How does a small helical protein hold on to a surface that mixes greasy and aromatic side chains with hydroxyls, charges and exposed backbone? Burying nonpolar groups pays, but every polar group that is covered needs a partner to replace its water. The target posing this problem is a DUF2846 domain-containing protein from an unclassified Nitrosospira. All structures and effects here come from comparing computed models, and none is measured.

Target sequence: MNPVFKRYVLGFLIALFLSGCATHTPRKMYKGEIKNEKDVATIIGINDWTNWNRPVTLRVHKLDGETLYGSPNVLHVDPGSHELVLSVSHDRMMALKLPVLNVSVKAGQVYQLDYRLIEHRASLRESTGTAVYSLRYIGDHKDYEDYLAKNPEYKAGTPLFIPSAG

Starting binder: MSLFKLVYDLYHDIMAAILENENPSPELKQLFIKIDALYDKMKERAERGDDPDKLTEEELKELKDIIKKFNESIEKEAQ

Backbone model:
């Protein structure tokens, strides 16, 4: 293979890391041709830089055994059951064991990763609490697309709450 | 695109790779040490009110090297 083509491939991999931050562009996590949004489920992570000094990230590190590099924020997956291995961080503080979350998602529905810290009284340097992880339903794909169109200032990766229309 | 956010994301991708491996390679650990130091410098700049994305020529070269070597590590494990 020509060395020029190898440099092209390396440049593409670097570009994937550069383009992964805070985008709405979904990553396709299913085989075959691109499906209509009504036929896939959407999983959205947290990549919240509202406080730049203490960014918060909660993202899918591995989906059904496949490791996801480049920090994709929006995933399109087949409906049904999935195993998620999560990466959870507050600035440089990261959970030492990567949590595993088993979920069941429905076609045309949009979910965002969520966590709730179960805090007990902190001793010296350690919290005695644990975190509970889940997928929070935020709406169907139409609700999500309408929200994005109506709210261009929404920063991708922040917690998303779509007022229910019914 | 923010280089500060890219370095943050790279830091956590490398750390996740380490945490998933019972015996992470010395090369992977070295990449983590390097990206951790770079992130720290960039954050200190931001804390002073300077632009965290304004890397020196040497820092940009190091970042490119870290990305290259991490991608190579990923490709090796995929085999």

The binder has 79 residues and three helices. Helix 1 runs across the target's strands and loops from W49 to L98, helix 2 meets the target's W52, N53, D91 and R92, and helix 3 rests on its Y69. Each mutant is made from, and compared with, the best design so far, called the incumbent.

Q: What does D13E, in the middle of helix 1, do?

A: It is predicted to strengthen binding. The binder's D13 hydrogen bonds only to the backbone of target G70. Glutamate keeps that bond, adds bonds to the backbone and side chain of target S71, and packs against target F17, Y69 and G70. The extra methylene probably lets the carboxylate reach further into this loop. The mutant becomes the incumbent.

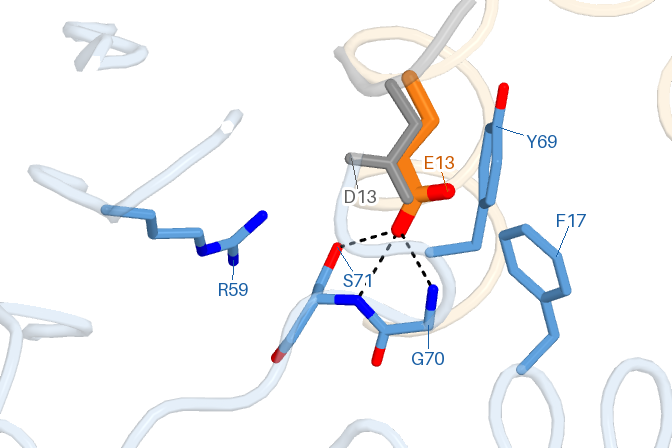
D13E beside target F17, R59, Y69, G70 and S71, with the old side chain gray, the new one orange and target residues blue. Each close-up shows one of several predicted models, with close polar atoms joined by dashes; the text goes by what most predictions agree on, which may be fewer bonds.

Q: How does L10H+D36E+D40E+Q79S fare?

A: Predicted binding is weaker. In helix 1, histidine loses the packing that L10 has with target F17. In helix 2, both aspartates form salt bridges with target R92, and neither glutamate does, despite having the same charge. Position 79 has no lasting contact either way. The binder also shifts, and the cost cannot be assigned to any single edit. The incumbent stays.

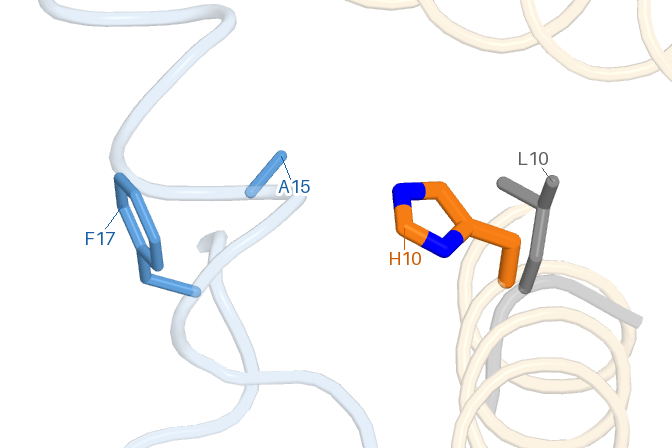
L10H with target A15 and F17.

Q: What follows from A46V in helix 2?

A: The edit is predicted to be neutral. Alanine and valine both lie against target W52, so the two added methyl groups seem to be tolerated without buying anything. Alanine is retained.

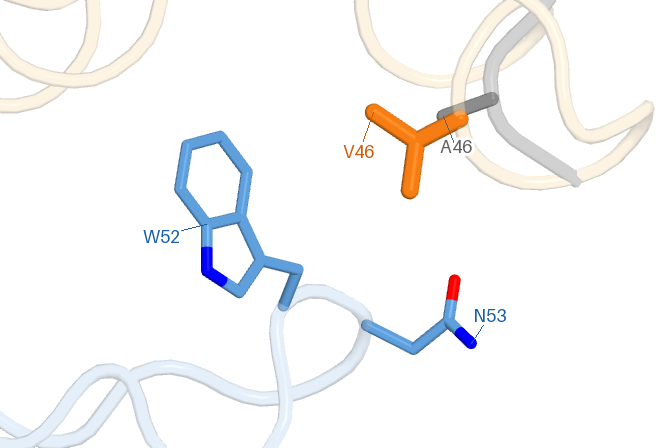
A46V with target W52 and N53.

Q: And I74R in helix 3?

A: This mutant is predicted to bind more weakly. Arginine still packs against target Y69, as isoleucine does, but the binder moves, and its L6, L10 and H12 lose contact with target L18, F17 and M94, respectively. A long, charged side chain may seat helix 3 less well on the ring than a compact nonpolar one. Isoleucine stays.

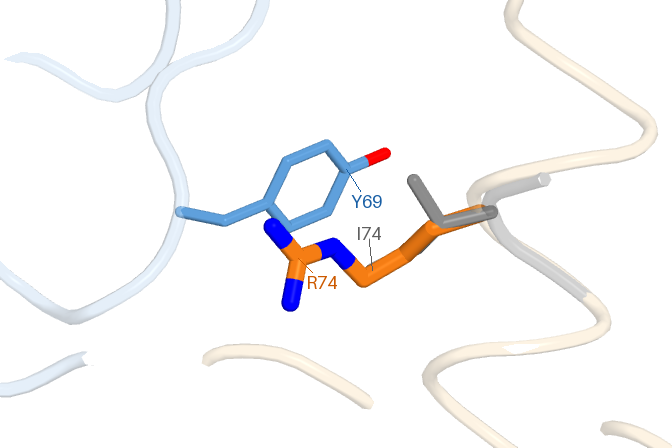
I74R with target Y69, the old binder overlaid on the new pose.

Q: What happens with E13R in helix 1?

A: It is predicted to be strongly deleterious. The mutant has no reliably modelled position on the target, so its contacts cannot be read. Glutamate accepts hydrogen bonds at the target's G70 and S71, whereas arginine is a larger, positively charged donor, which plausibly cannot fill that role. The edit is dropped.

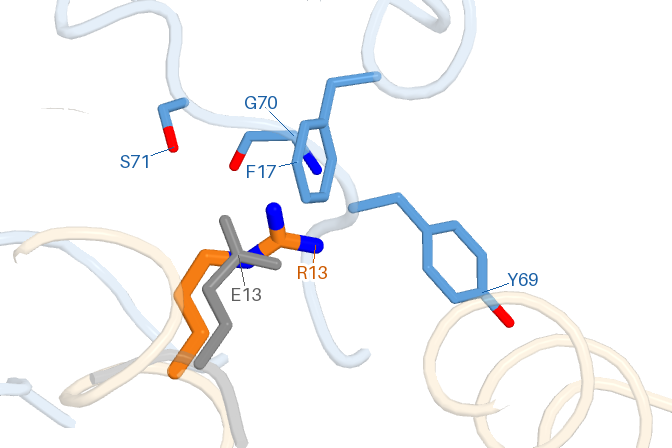
E13R with target F17, Y69, G70 and S71.

Q: What about E13S at the same position?

A: Predicted binding is much weaker. Serine keeps a hydrogen bond to target S71, but loses glutamate's bonds to the loop backbone and its packing against target F17, Y69 and G70. Polarity alone appears insufficient without the reach and charge of glutamate, which stays.

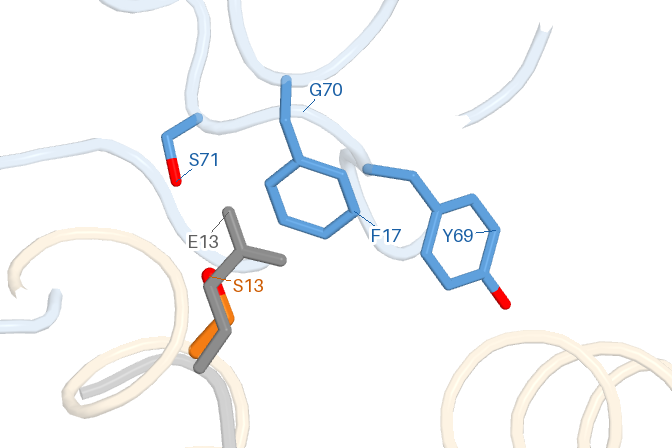
E13S with target F17, Y69, G70 and S71.

Q: What is the effect of Q79V at the binder's C terminus?

A: Predicted binding is essentially unchanged. Neither residue holds a contact with the target, which probably explains the indifference, although a few contacts elsewhere rearrange. The edit is not kept.

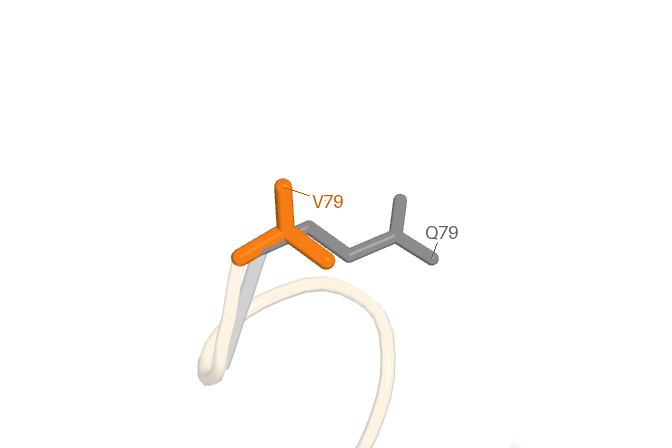
Q79V, with the old binder overlaid on the new pose and no target residue near enough to draw.

Q: How does S2F+Y8V+H12Y+I67L compare with the incumbent?

A: The set is predicted to weaken binding greatly, and yields no trustworthy arrangement of the complex. In the incumbent, the binder's S2 makes no steady contact and I67 only grazes target I14, but Y8 and H12 are deeply engaged on helix 1. Y8 packs against target W49, P55, T57 and D91 and hydrogen bonds to T57 and the D91 backbone. H12 bonds to target S89 and that same backbone. These two edits are the likeliest causes, though this mutant cannot separate them. The incumbent stands.

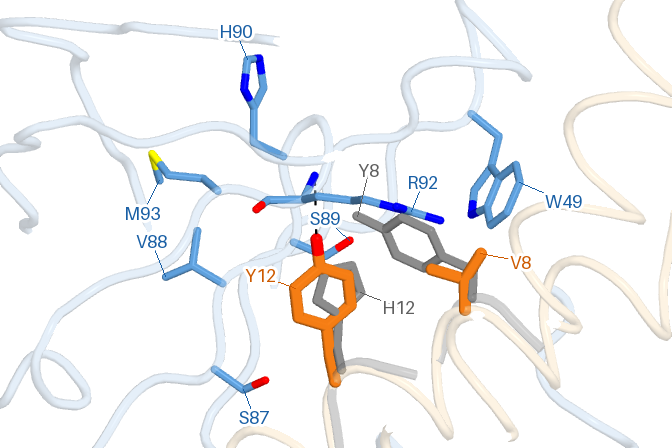
H12Y and Y8V with target W49, S87, V88, S89, H90, R92 and M93.

Q: What does H12Y do alone?

A: It too is predicted to bind far more weakly. Tyrosine packs against target S89 but loses both of histidine's hydrogen bonds, along with its packing against target R92 and M94. The binder's neighboring Y8 also loses its bonds to target T57 and D91, while gaining one to S89. The larger ring probably cannot reproduce the geometry of the imidazole nitrogens. This edit suffices for a large loss, which does not show that its earlier companions are harmless. Histidine stays.

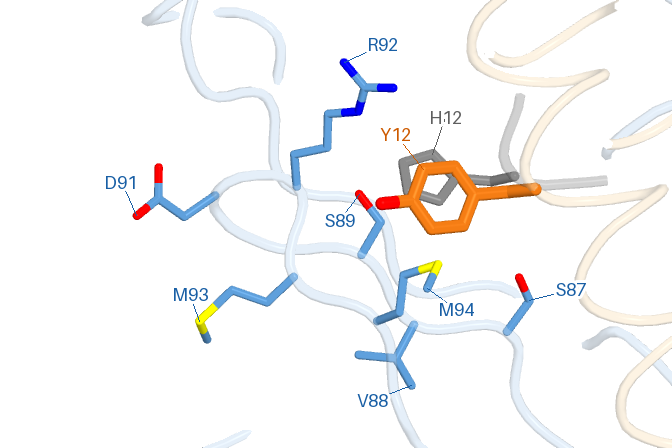
H12Y with target S87, V88, S89, D91, R92, M93 and M94.

Q: What comes of F4L+A17F+D36F+I67A, which spans all three helices?

A: Predicted binding is stronger. Leucine at position 4 keeps the packing against target W49 and W52. Phenylalanine at 17 reaches target H61, T67 and Y69, where alanine has no steady contact. Phenylalanine at 36 trades a salt bridge with target R92 for packing against R92 and M94, and alanine at 67 meets target F12.

The binder settles differently, with its Y8 now bonding to the backbone of target P55, T57 and S89 in place of its earlier partners. Burial of the two new rings is a plausible source of the gain, but no edit is isolated. All four enter the incumbent.

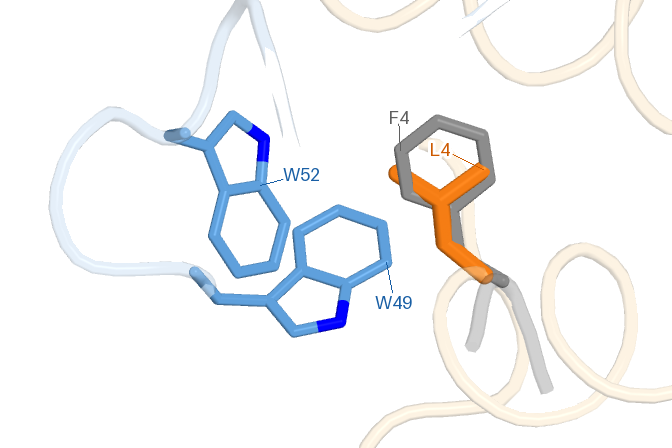
F4L with target W49 and W52.

Q: How does M1A, at the binder's N terminus, turn out?

A: It is predicted to be neutral. Methionine lies against target F17 and C21, and alanine gives up both contacts. Packing by a presumably mobile chain end seems to be worth little. Methionine remains.

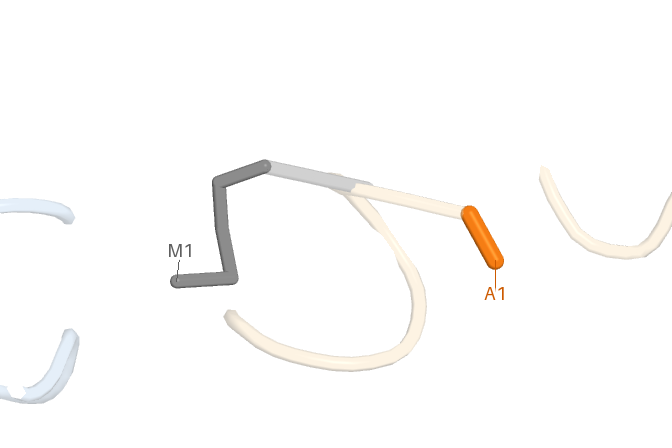
M1A, with the old binder overlaid on the new pose and no target residue within drawing range.

Q: What does E13L do in helix 1?

A: It is predicted to weaken binding. In this incumbent, glutamate hydrogen bonds to target S71 and the G70 backbone, while leucine merely brushes S71. Leucine has similar bulk but cannot accept a hydrogen bond. Taken with aspartate, serine and arginine, this suggests that the loop needs a carboxylate held at the proper distance. Glutamate is retained.

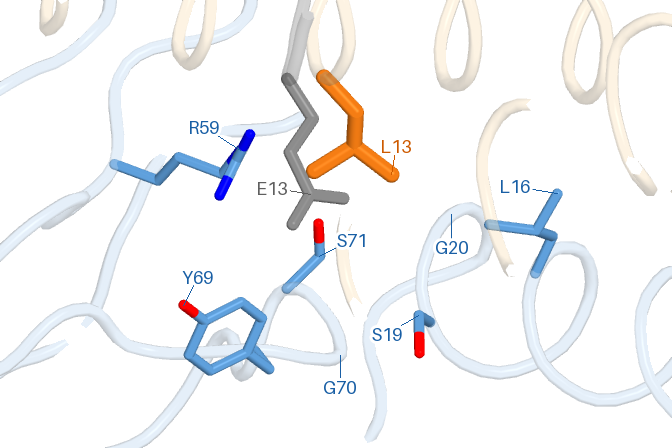
E13L with target L16, S19, G20, R59, Y69, G70 and S71.

Q: And E20D, near the end of helix 1?

A: The mutant is predicted to bind more tightly. Both acids hydrogen bond to target H61 and form a salt bridge with target K62. Aspartate gives up a bond to target T67 and gains packing against L98. That exchange does not clearly explain the gain, though a shorter side chain may lose less freedom on binding. This is the new incumbent.

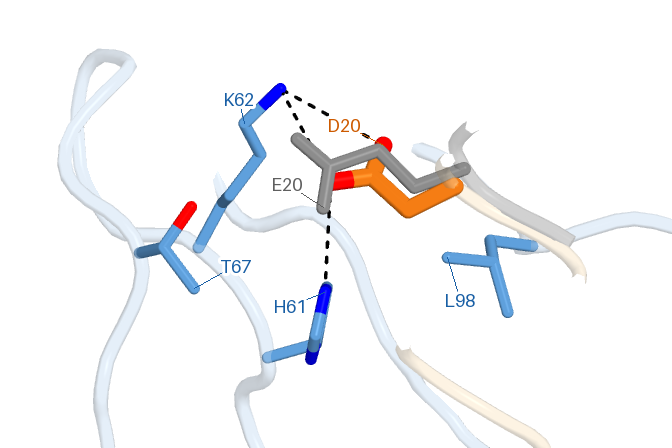
E20D with target H61, K62, T67 and L98.

Q: What is the result of Y11L in helix 1?

A: Predicted binding is far weaker. Tyrosine hydrogen bonds to the backbone of target D91 and packs against D91 and M94, whereas leucine holds no contact. The binder's Y8 and H12 pick up bonds to the D91 backbone, but Y8 loses those to the backbone of target T57 and S89. Tyrosine's length and hydroxyl probably help keep the helix aligned, and it stays.

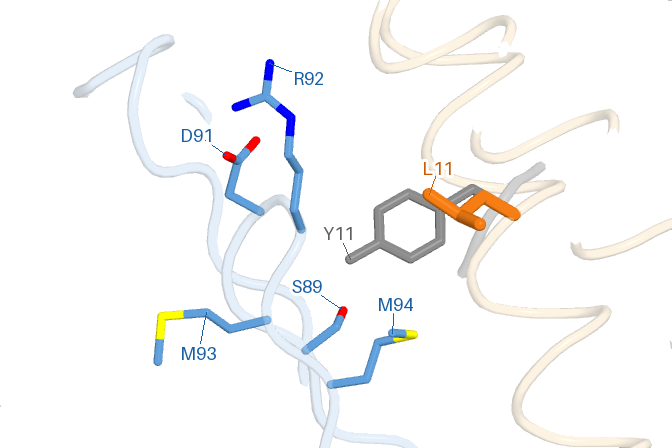
Y11L with target S89, D91, R92, M93 and M94.

Q: How does Y8H+A16N+D20E+L63I fare?

A: The combination is predicted to be highly deleterious. Histidine at position 8 keeps target W49 and a bond to S89, but loses tyrosine's backbone bonds and its packing against target P55, T57 and D91. Asparagine at 16 adds a bond to target S87 and packing against L98, and position 63 makes no steady contact. D20E undoes a favorable edit and probably contributes. The smaller ring at 8 is the other clear suspect, though it is not isolated. Nothing is carried forward.

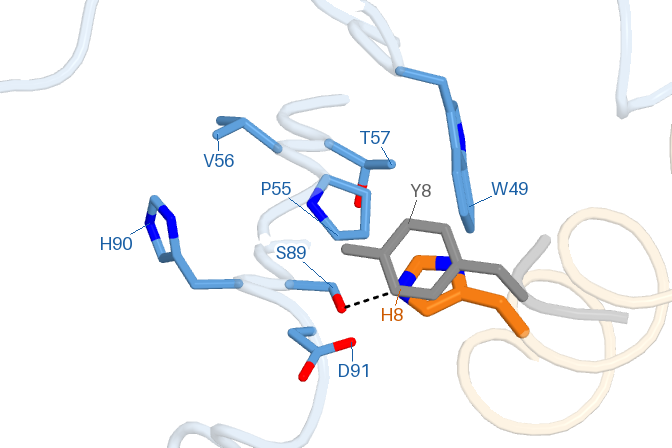
Y8H with target W49, P55, V56, T57, S89, H90 and D91.

Q: What happens with D20A+D40P+L63M+K68M?

A: This mutant is predicted to bind much more weakly. Alanine at 20 loses the hydrogen bond to target H61 and the salt bridge with K62. Proline at 40 loses the salt bridge with target R92 and may also distort helix 2. Positions 63 and 68, in helix 3, have no lasting target contact. The binder shifts, and either lost acid could be responsible. The incumbent is unchanged.

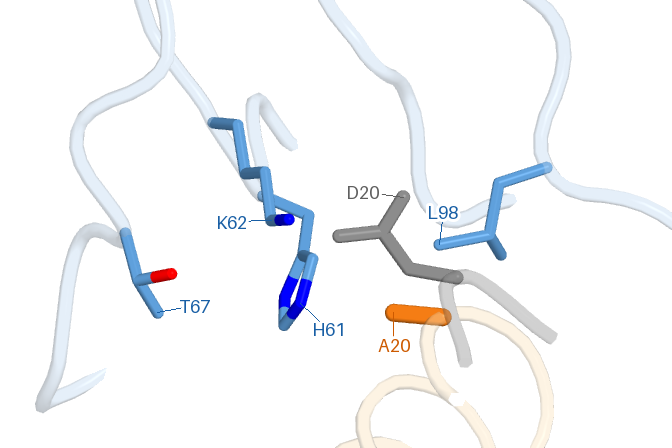
D20A with target H61, K62, T67 and L98.

Q: What about S2I+D20Q+F32V+K68M?

A: Predicted binding weakens sharply. Glutamine at 20 hydrogen bonds to target K62, but lacks the salt bridge and the bond to H61. Valine at 32, in helix 2, loses phenylalanine's packing against target M94, while positions 2 and 68 stay out of contact. The binder moves, and its Y8 loses its backbone bonds. The result fits a preference for an acid at 20 without proving it. These edits are discarded.

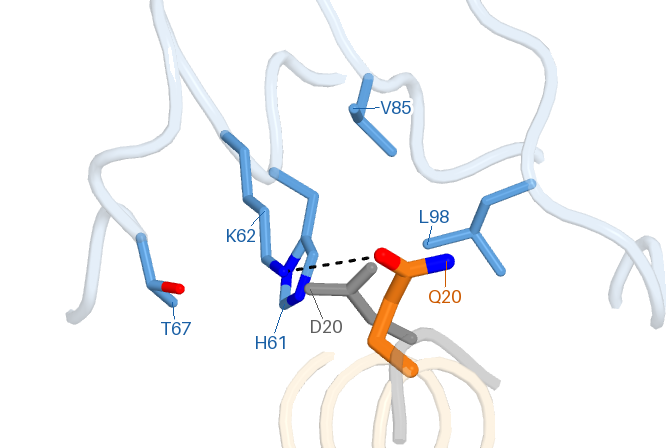
D20Q with target H61, K62, T67, V85 and L98.

Q: What does L6Q do, early in helix 1?

A: It is predicted to leave binding about the same. Leucine only skims target C21, and glutamine lies against target L18 instead. This position seems peripheral enough to take either kind of side chain. Leucine stays.

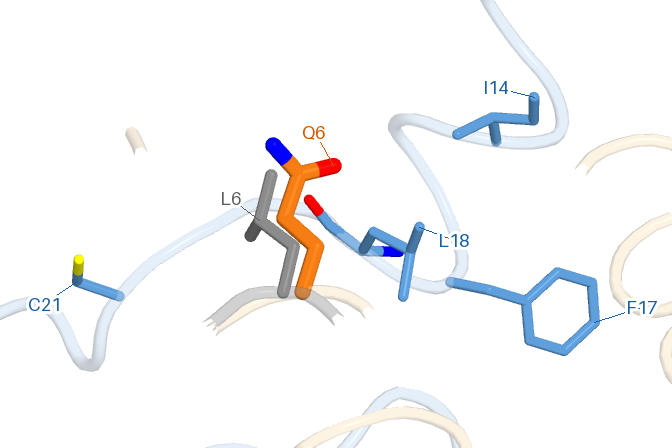
L6Q with target I14, F17, L18 and C21.

The best design overall is the incumbent carrying F4L+D13E+A17F+E20D+D36F+I67A. It has a confidently modelled interface and is predicted to bind far more tightly than the starting binder.

Final sequence: MSLLKLVYDLYHEIMAFILDNENPSPELKQLFIKIFALYDKMKERAERGDDPDKLTEEELKELKDIAKKFNESIEKEAQ

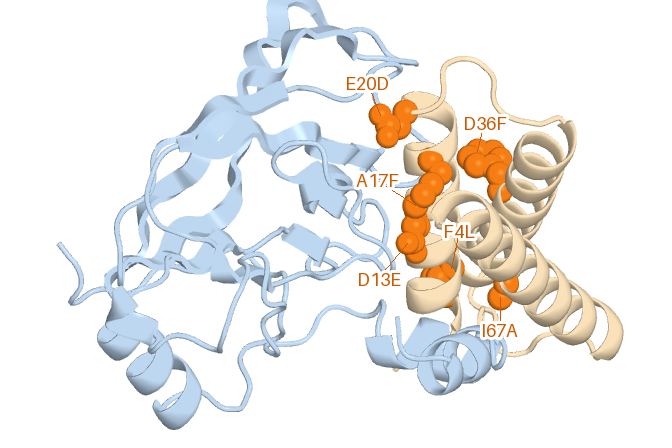
The whole final complex, with the target pale blue, the binder pale orange and the side chains that differ from the start as orange spheres.

For this target, the predictions favor a binder whose first helix places hydrogen bonding groups precisely. Single edits support histidine at 12 against target S87 and S89, tyrosine at 11 against D91 and M94, glutamate at 13 against G70 and S71, and aspartate at 20 against H61 and K62. Tyrosine at 8, spanning target W49, P55, T57 and S89, also looks central, although it is changed only alongside other edits.

Around this core, the predictions favor isoleucine over arginine at 74, against target Y69. As part of a group, they favor phenylalanines at 17 and 36, covering target H61, T67 and Y69 and target R92 and M94, respectively. The acid at 40 facing target R92 is probably worth keeping, while positions 1, 6, 46 and 79 tolerate the edits tried. The models argue against tyrosine at 12, leucine at 11, a short, nonpolar or positive side chain at 13 and, less certainly, a smaller residue at 8 or an uncharged one at 20.